User: A histidine sits on a strand at the binding site of my target, a FAS1-like dehydratase domain-containing protein from Chloroflexota.

Target: MDYSALKTGEIISSESIHLDRETVANFRNAVDDQSLLSICAEGETLVPPMAAAALSFRGAIKALEIPGGTLHLSQEITFYKSLNVGNKIKCEATITRNSIRKELRFIQIETCVTDEIKDKVLIGKSTITIPEVNQNE

Starting minibinder: MKVTKTKYEIIIPKEELDDVQLGIFNEFIRASIYAANFLKIDGPIRITMNVEIEELDDGTVRITATIERIEEN

This is the structural model for those sequences.
């Protein structure tokens, strides 16, 4: 992929996700959370906030075709409201920085998750580096 | 306002960097689930992960990951 073509402000992923019981269960199983699953605050109605956050990253990861040697330097997630099983969310990922420093490409991605009434659920900010061709140290 | 900070440090061969980064991100996810999963969100909660990577003289890499949770009243 030609990362130099990515522009600040470019939406690289937009998808809607239905947070049904199976989707939430799959997330809990993937993080090996038997002890966490036994303690659901309101039984089975709440979605773990990180389930929504993790799902919101998938579109950007796929769109960027992340190469080997890529480093994930920082992640910030701000959660604004809770979600329930059965809710639908819209996840949008935008490039907010694409610059080169010391032979590494720094890409910043902002992920915005909204619910069915357009309220903000969470905002994620990720910084990754992709190695450039001429350096190996 | 409440701030919780956890720091992880590991030294690995440079060749294992991709696998270790995935492991660190999974620990960030688990820490975030643990902190947020049992709390109804009643105000903004911010969780951050910062990773510092330092190549050492012997061909290994030191990885330092800091996870912070910031809760507002």
């Amino acid at each position: 992929m030609d990362y130099s073509a990515l522009k600040t402000g470019e939406i690289i992923s937009s998808e809607s996700i239905h947070l049904d019981r199976e989707t939430v269960a799959n997330f809990r199983n993937a993080v090996d959370d038997q002890s966490l699953l036994s303690i659901c605050a309101e039984g089975e109605t709440l979605v773990p906030p990180m389930a929504a956050a993790a799902l919101s990253f998938r579109g950007a990861i796929k769109a960027l075709e992340i190469p080997g040697g890529t480093l994930h330097l920082s992640q910030e997630i701000t959660f604004y409201k809770s979600l329930n099983v059965g809710n639908k969310i819209k996840c949008e990922a935008t490039i907010t920085r694409n610059s080169i420093r010391k032979e590494l490409r720094f890409i910043q991605i902002e992920t915005c998750v909204t619910d069915e009434i357009k309220d903000k659920v969470l905002i994620g900010k990720s910084t990754i580096t992709i190695p450039e061709v001429n350096q190996n140290e | 306002m409440k701030v919780t900070k956890t720091k992880y440090e590991i030294i690995i061969p440079k060749e294992e960097l991709d696998d270790v980064q995935l492991g660190i991100f999974n620990e960030f996810i688990r820490a975030s689930i643990y902190a947020a999963n049992f709390l109804k969100i009643d105000g903004p909660i911010r969780i951050t992960m910062n990773v510092e990577i330092e190549e050492l003289d012997d061909g290994t890499v030191r990885i330092t990951a800091t996870i912070e949770r910031i809760e507002e009243n």

How do they meet?

Model: All structures and outcomes here are computed predictions, untested by experiment. That histidine is His72; three-letter names mean target residues unless marked otherwise, and mutations are always in the binder. The binder's second strand pairs with the target backbone from Leu73 to Phe79, while its first helix lies across Leu71, His72 and Met50.

User: What about arginine 30 to phenylalanine, isoleucine 45 to leucine and isoleucine 47 to glutamate?

Model: The arginine grazes Val31 and Asp32; the isoleucines pair with Phe79 and Ile77, and position 47 also packs against Phe79. Computed binding goes down sharply, leaving no reliable pose. A charge in that greasy spot is a plausible cause.

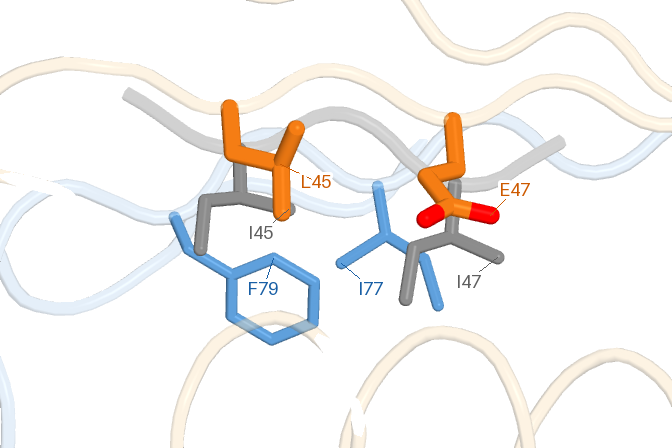
Isoleucine 47 to glutamate and isoleucine 45 to leucine by Ile77 and Phe79, with old side chains gray, new ones orange and target residues blue. These views use one predicted model apiece and draw its polar contacts as dashes; some don't hold up in repeat predictions, and the text doesn't count them.

User: Isoleucine 47 to valine with methionine 49 to tyrosine?

Model: The isoleucine rests on Phe79, the methionine on His72 and Gln75. Computed binding goes down. Strand pairing survives, but tyrosine misses His72 and the helix loses contacts, suggesting a poorer fit.

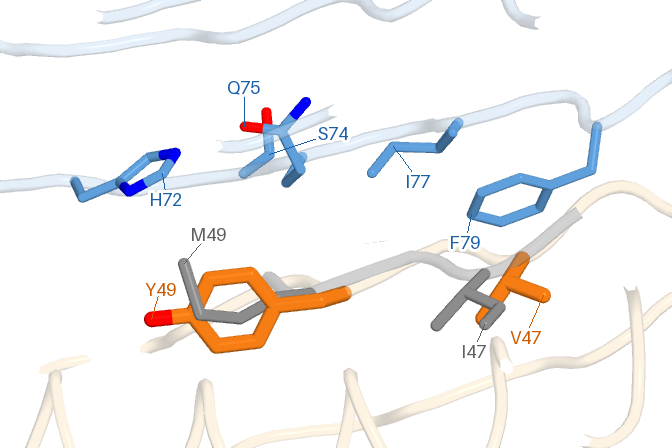
Methionine 49 to tyrosine and isoleucine 47 to valine, with His72, Gln75 and Ile77.

User: Isoleucine 45 to lysine and methionine 49 to glutamine?

Model: Their backbones pair with Phe79 and Gln75, and the methionine covers His72. Down goes computed binding. Glutamine keeps only the backbone bond, so lost packing may be responsible.

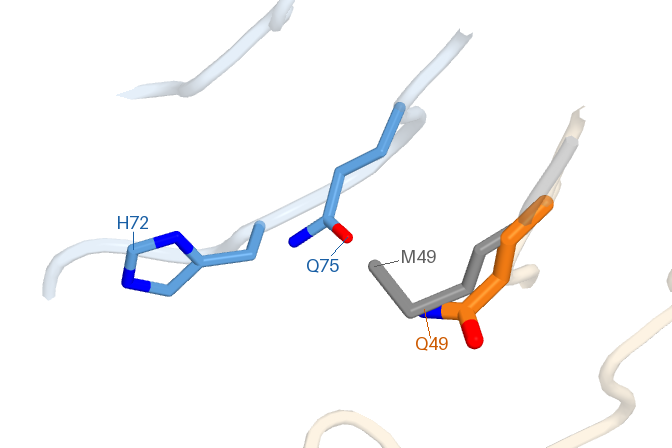
Methionine 49 to glutamine beside His72 and Gln75.

User: Isoleucine 29 to aspartate and asparagine 37 to alanine?

Model: The isoleucine leans on Met50; the asparagine brushes Leu36 and Ile39. This step lowers computed binding. Aspartate hardly reaches Met50, and its charge probably suits that nonpolar neighbor poorly.

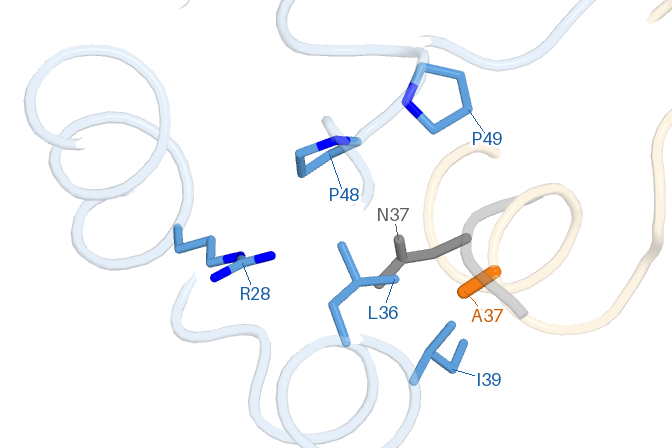
Asparagine 37 to alanine near Leu36 and Ile39.

User: Isoleucine 29 to aspartate again, with alanine 36 to isoleucine and isoleucine 45 to valine?

Model: The originals meet Met50, Pro49 and Phe79, respectively. Computed binding drops. All three contacts persist, though the aspartate shared with the previous step is a suspect.

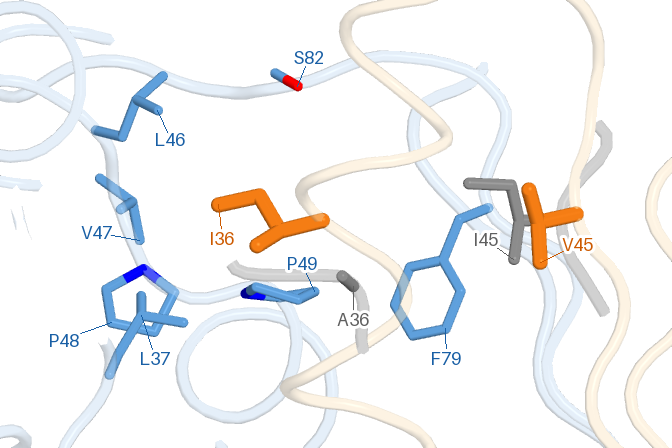
Alanine 36 to isoleucine and isoleucine 45 to valine, with Pro49 and Phe79.

User: Aspartate 18 to tyrosine and serine 32 to phenylalanine?

Model: The aspartate skims Gly69 and the serine touches Met50. Computed binding goes up, making this the running best. Tyrosine packs against Gly69 and Leu71, while phenylalanine spans Met50, Gln75 and Ile77. Either ring could help by burying more surface.

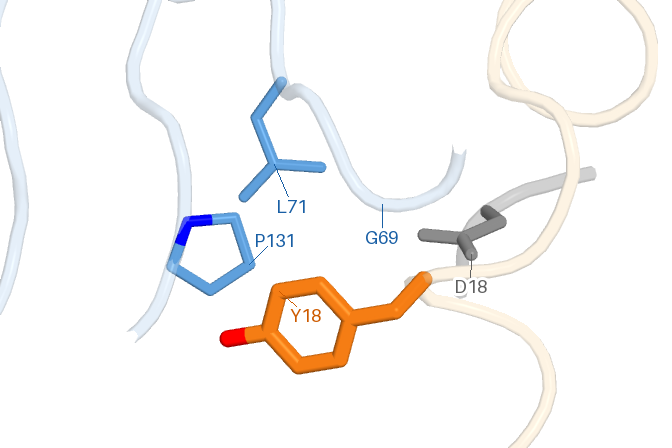
Aspartate 18 to tyrosine near Gly69 and Leu71, with the old binder laid onto the new pose.

User: On that design, glutamate 16 to methionine and lysine 40 to methionine?

Model: The glutamate has no lasting contact, and the lysine just reaches Ser82. Computed binding falls. Neither methionine finds a partner, so they may simply expose greasy surface.

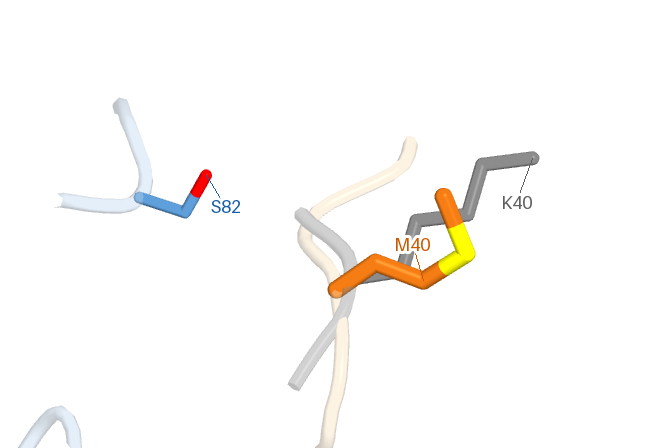
Lysine 40 to methionine near Ser82.

User: Glutamine 21 to phenylalanine and threonine 48 to serine?

Model: The glutamine hydrogen-bonds to the His72 backbone; the threonine lies against Glu76. Computed binding holds steady, so the running best stays. Serine keeps Glu76, and the ring's packing on Leu71 may offset the lost bond.

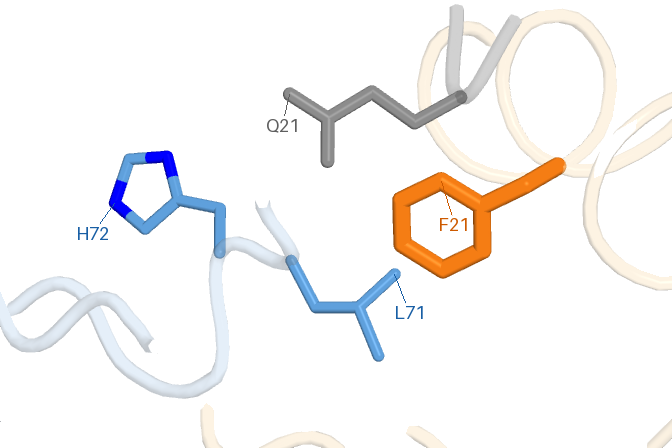
Glutamine 21 to phenylalanine by Leu71 and His72, with the old binder laid onto the new pose.

User: Isoleucine 33 to phenylalanine and methionine 49 to asparagine?

Model: The isoleucine touches Val31, Leu36 and Met50; the methionine, His72 and Gln75. Computed binding goes down. Phenylalanine keeps those partners, but asparagine, like glutamine earlier, retains only backbone pairing, which likely costs something.

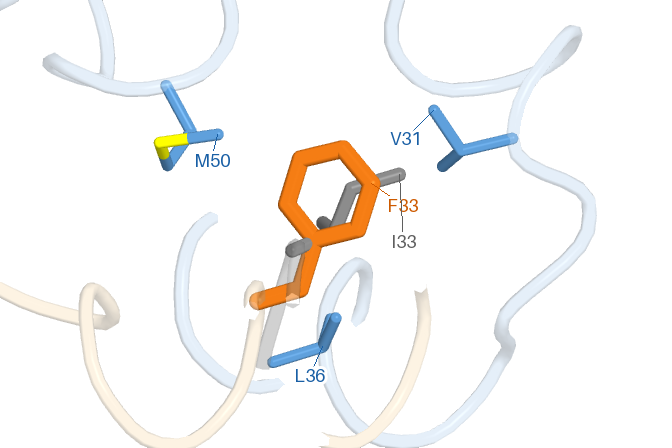
Isoleucine 33 to phenylalanine among Val31, Leu36 and Met50.

User: Alanine 36 to glutamine and proline 44 to glutamine?

Model: Alanine now contacts Met50 and Phe79, and proline sits on Tyr80. There is no real change in computed binding, and neither mutation is kept. Position 36 loses Phe79 while 44 adds Thr78, perhaps an even trade.

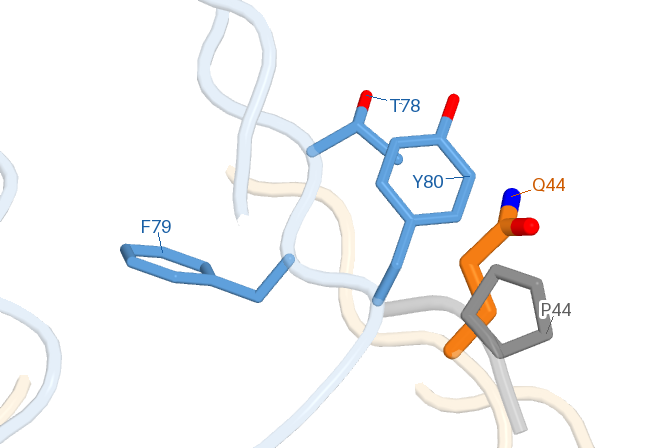
Proline 44 to glutamine beside Thr78 and Tyr80.

User: Isoleucine 41 to alanine and isoleucine 45 to valine?

Model: The first, in a loop, nestles against Phe79, Tyr80 and Lys81; the second pairs with Phe79. Computed binding declines. Valine preserves the pairing, but alanine seems too short to reach the target.

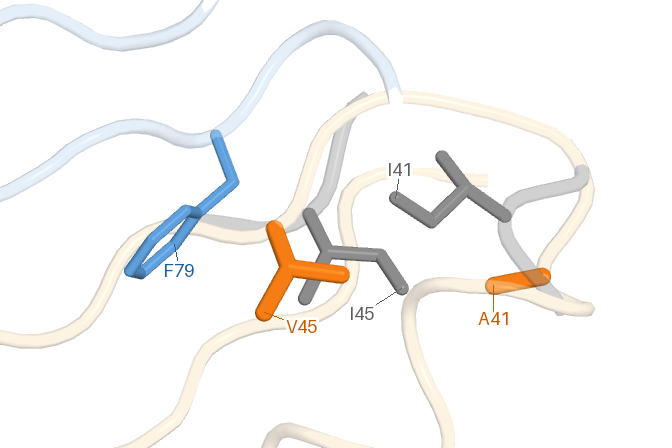
Isoleucine 41 to alanine and isoleucine 45 to valine near Phe79, with the old binder laid onto the new pose.

User: Glutamine 21 to phenylalanine, isoleucine 47 to valine and methionine 49 to tyrosine together?

Model: The old residues engage His72, Ile77 and Phe79, and His72 and Gln75, respectively. Computed binding stays about level, leaving the running best in place. Phenylalanine finds Leu71 and valine packs on Ile77, possibly compensating for a tyrosine that only pairs backbones.

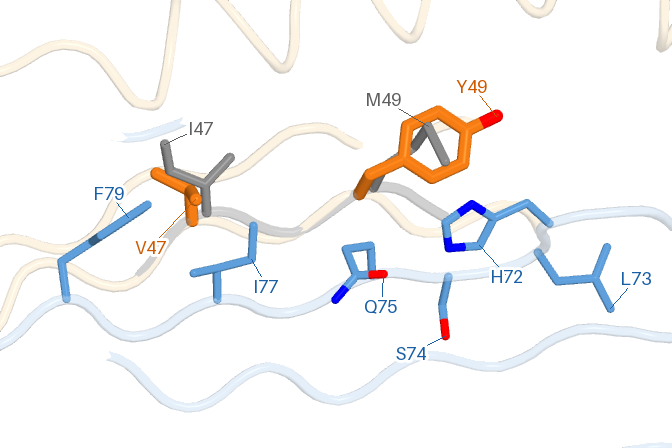
Methionine 49 to tyrosine and isoleucine 47 to valine along His72 to Phe79.

User: Alanine 36 to glutamate and asparagine 50 to threonine?

Model: Alanine meets Met50 and Phe79; asparagine grazes Leu73 and Ser74. The pair sends computed binding down. Threonine changes little, but glutamate makes no stable contact and the binder's Phe32 loses Gln75 and Ile77. Charge is probably unwelcome here.

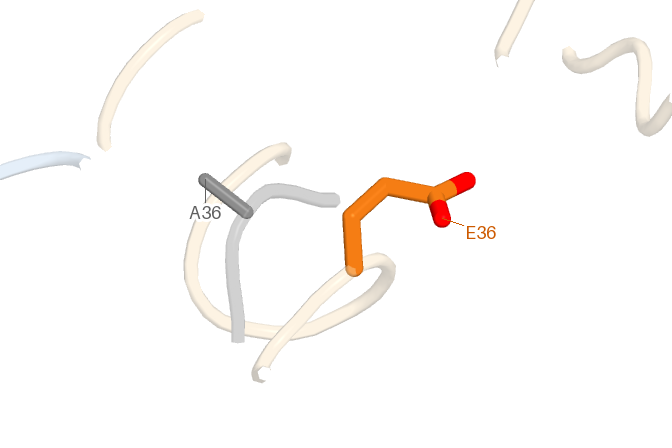
Alanine 36 to glutamate, with the old binder laid onto the new pose and no target residue near enough to draw.

User: Glutamate 16 to methionine, threonine 48 to serine and methionine 49 to tyrosine?

Model: The glutamate is free, the threonine touches Glu76, and the methionine packs on His72 and Gln75. Computed binding goes down. Yet tyrosine hydrogen-bonds to His72 and adds Ser74, so the contacts don't explain it.

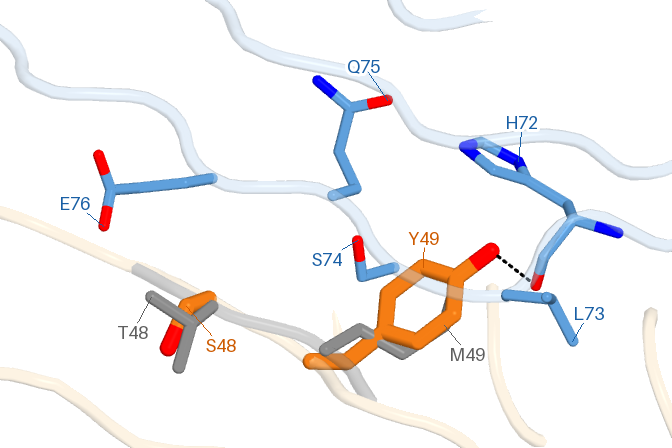
Methionine 49 to tyrosine and threonine 48 to serine along His72 to Glu76.

User: Phenylalanine 32 to glutamate and isoleucine 45 to valine?

Model: The ring covers Met50, Gln75 and Ile77; the isoleucine pairs with Phe79. Computed binding weakens. Pairing holds, but glutamate only brushes Met50, probably leaving that largely hydrophobic patch unfilled.

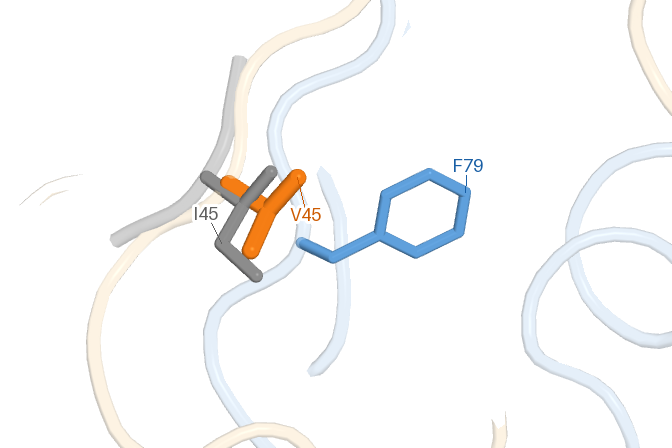
Isoleucine 45 to valine beside Phe79.

User: Leucine 17 to isoleucine, aspartate 19 to phenylalanine and arginine 30 to histidine?

Model: Only the leucine has a steady partner, Leu71. Computed binding is essentially unchanged, and nothing carries forward. Isoleucine keeps Leu71, phenylalanine finds nothing and histidine skims Val31, so the interface scarcely differs.

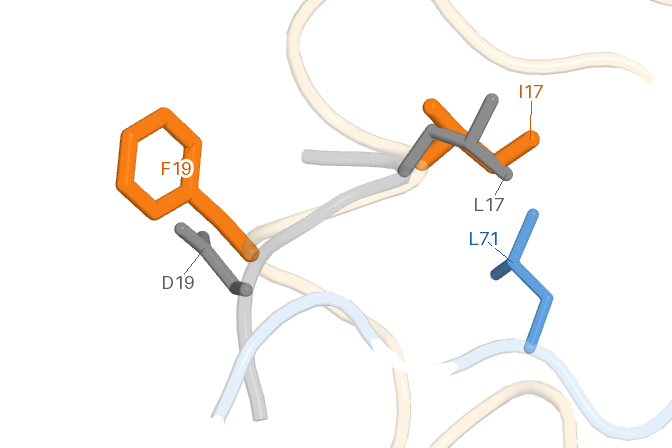
Leucine 17 to isoleucine and aspartate 19 to phenylalanine, with Leu71.

User: Glutamine 21 to histidine, arginine 46 to alanine and isoleucine 47 to lysine?

Model: These contact His72, Glu76, and Ile77 and Phe79, respectively. Computed binding goes down steeply, with no dependable pose. Both collapses put a charge at 47, which implicates it without isolating it.

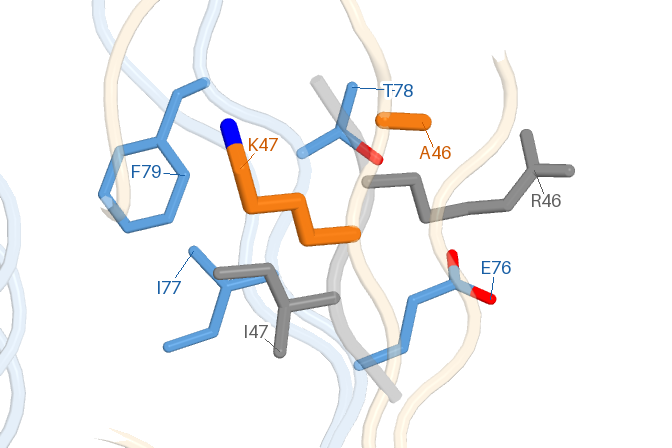
Isoleucine 47 to lysine and arginine 46 to alanine by Glu76 to Phe79, with the variant laid onto the earlier design's pose.

User: Isoleucine 33 to methionine and alanine 36 to methionine?

Model: The isoleucine touches Val31, Leu36 and Met50; the alanine, Met50 and Phe79. Computed binding rises, and both mutations join the running best. The methionines keep those partners except Val31, and the binder's Arg30 gains a salt bridge to Asp33. Flexible nonpolar chains may fill the space around Met50 better.

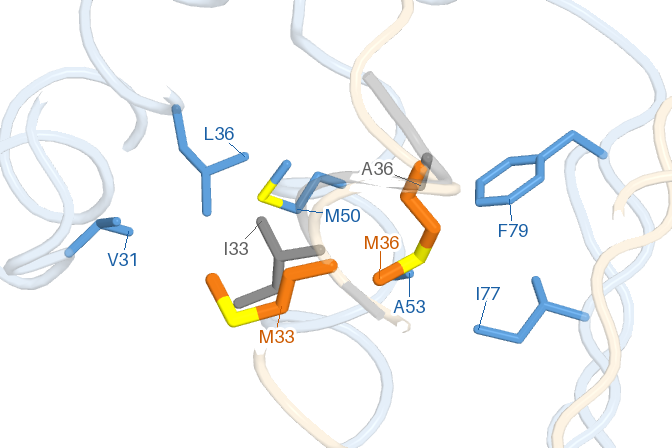
Isoleucine 33 to methionine and alanine 36 to methionine around Leu36, Met50 and Phe79.

User: Tyrosine 18 to aspartate, isoleucine 47 to valine and methionine 49 to tyrosine?

Model: The old tyrosine touches Gly69, Leu71, Leu104 and Pro131; the isoleucine pairs with Ile77, and the methionine pairs and packs with Gln75. Computed binding goes up, giving a new running best. Aspartate makes no stable contact and valine keeps the pairing. The new tyrosine hydrogen-bonds to the His72 backbone and lies along His72 to Gln75, while the binder's Phe25 gains Leu73. Given tyrosine's earlier showings at 49, any benefit probably depends on its surroundings.

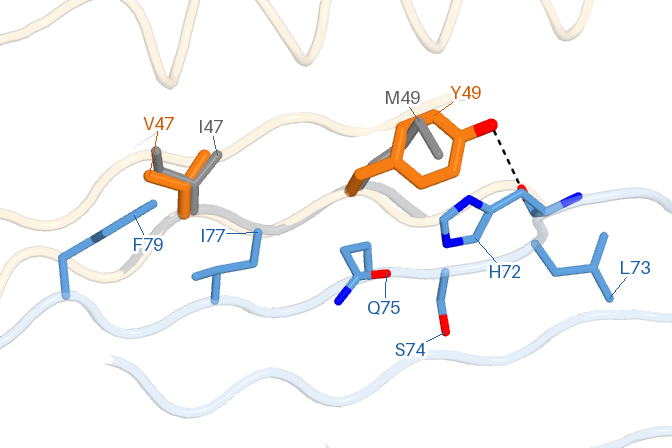
Methionine 49 to tyrosine and isoleucine 47 to valine, with His72, Leu73, Ser74, Gln75 and Ile77.

User: Which design is best overall, and what does this target want?

Model: That last one, whose computed binding is far above the start's.

Final design: MKVTKTKYEIIIPKEELDDVQLGIFNEFIRAFMYAMNFLKIDGPIRVTYNVEIEELDDGTVRITATIERIEEN

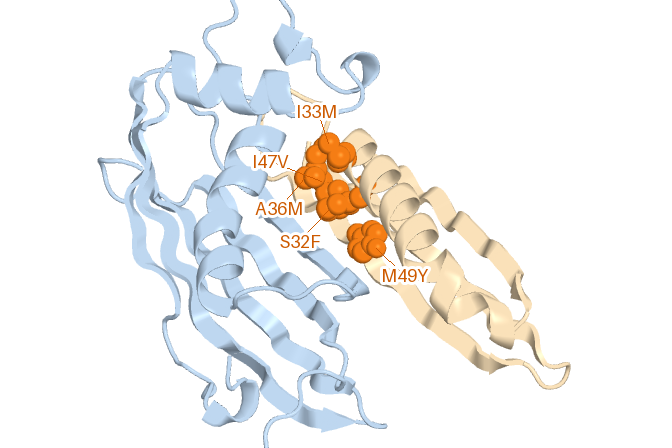
The final complex, target pale blue and binder pale orange, with side chains changed from the start as orange spheres.

The predictions favor a binder strand whose positions 45, 47, 49 and 51 pair with Phe79, Ile77, Gln75 and Leu73. Position 47 suits isoleucine or valine, and 49 suits methionine or, in the right setting, tyrosine reaching His72.

On the helix, they favor nonpolar side chains at 25 and 29 near His72, phenylalanine at 32 over Gln75 and Ile77, and methionines at 33 and 36 around Met50. The loop does best keeping isoleucine at 41 against Phe79 to Lys81, while an aromatic at 18 is dispensable.

Since mutations came in groups, individual blame is inferred, but the predictions argue against charge at 47, acids at 29, 32 and 36, amides at 49, alanine at 41 and methionines that touch nothing.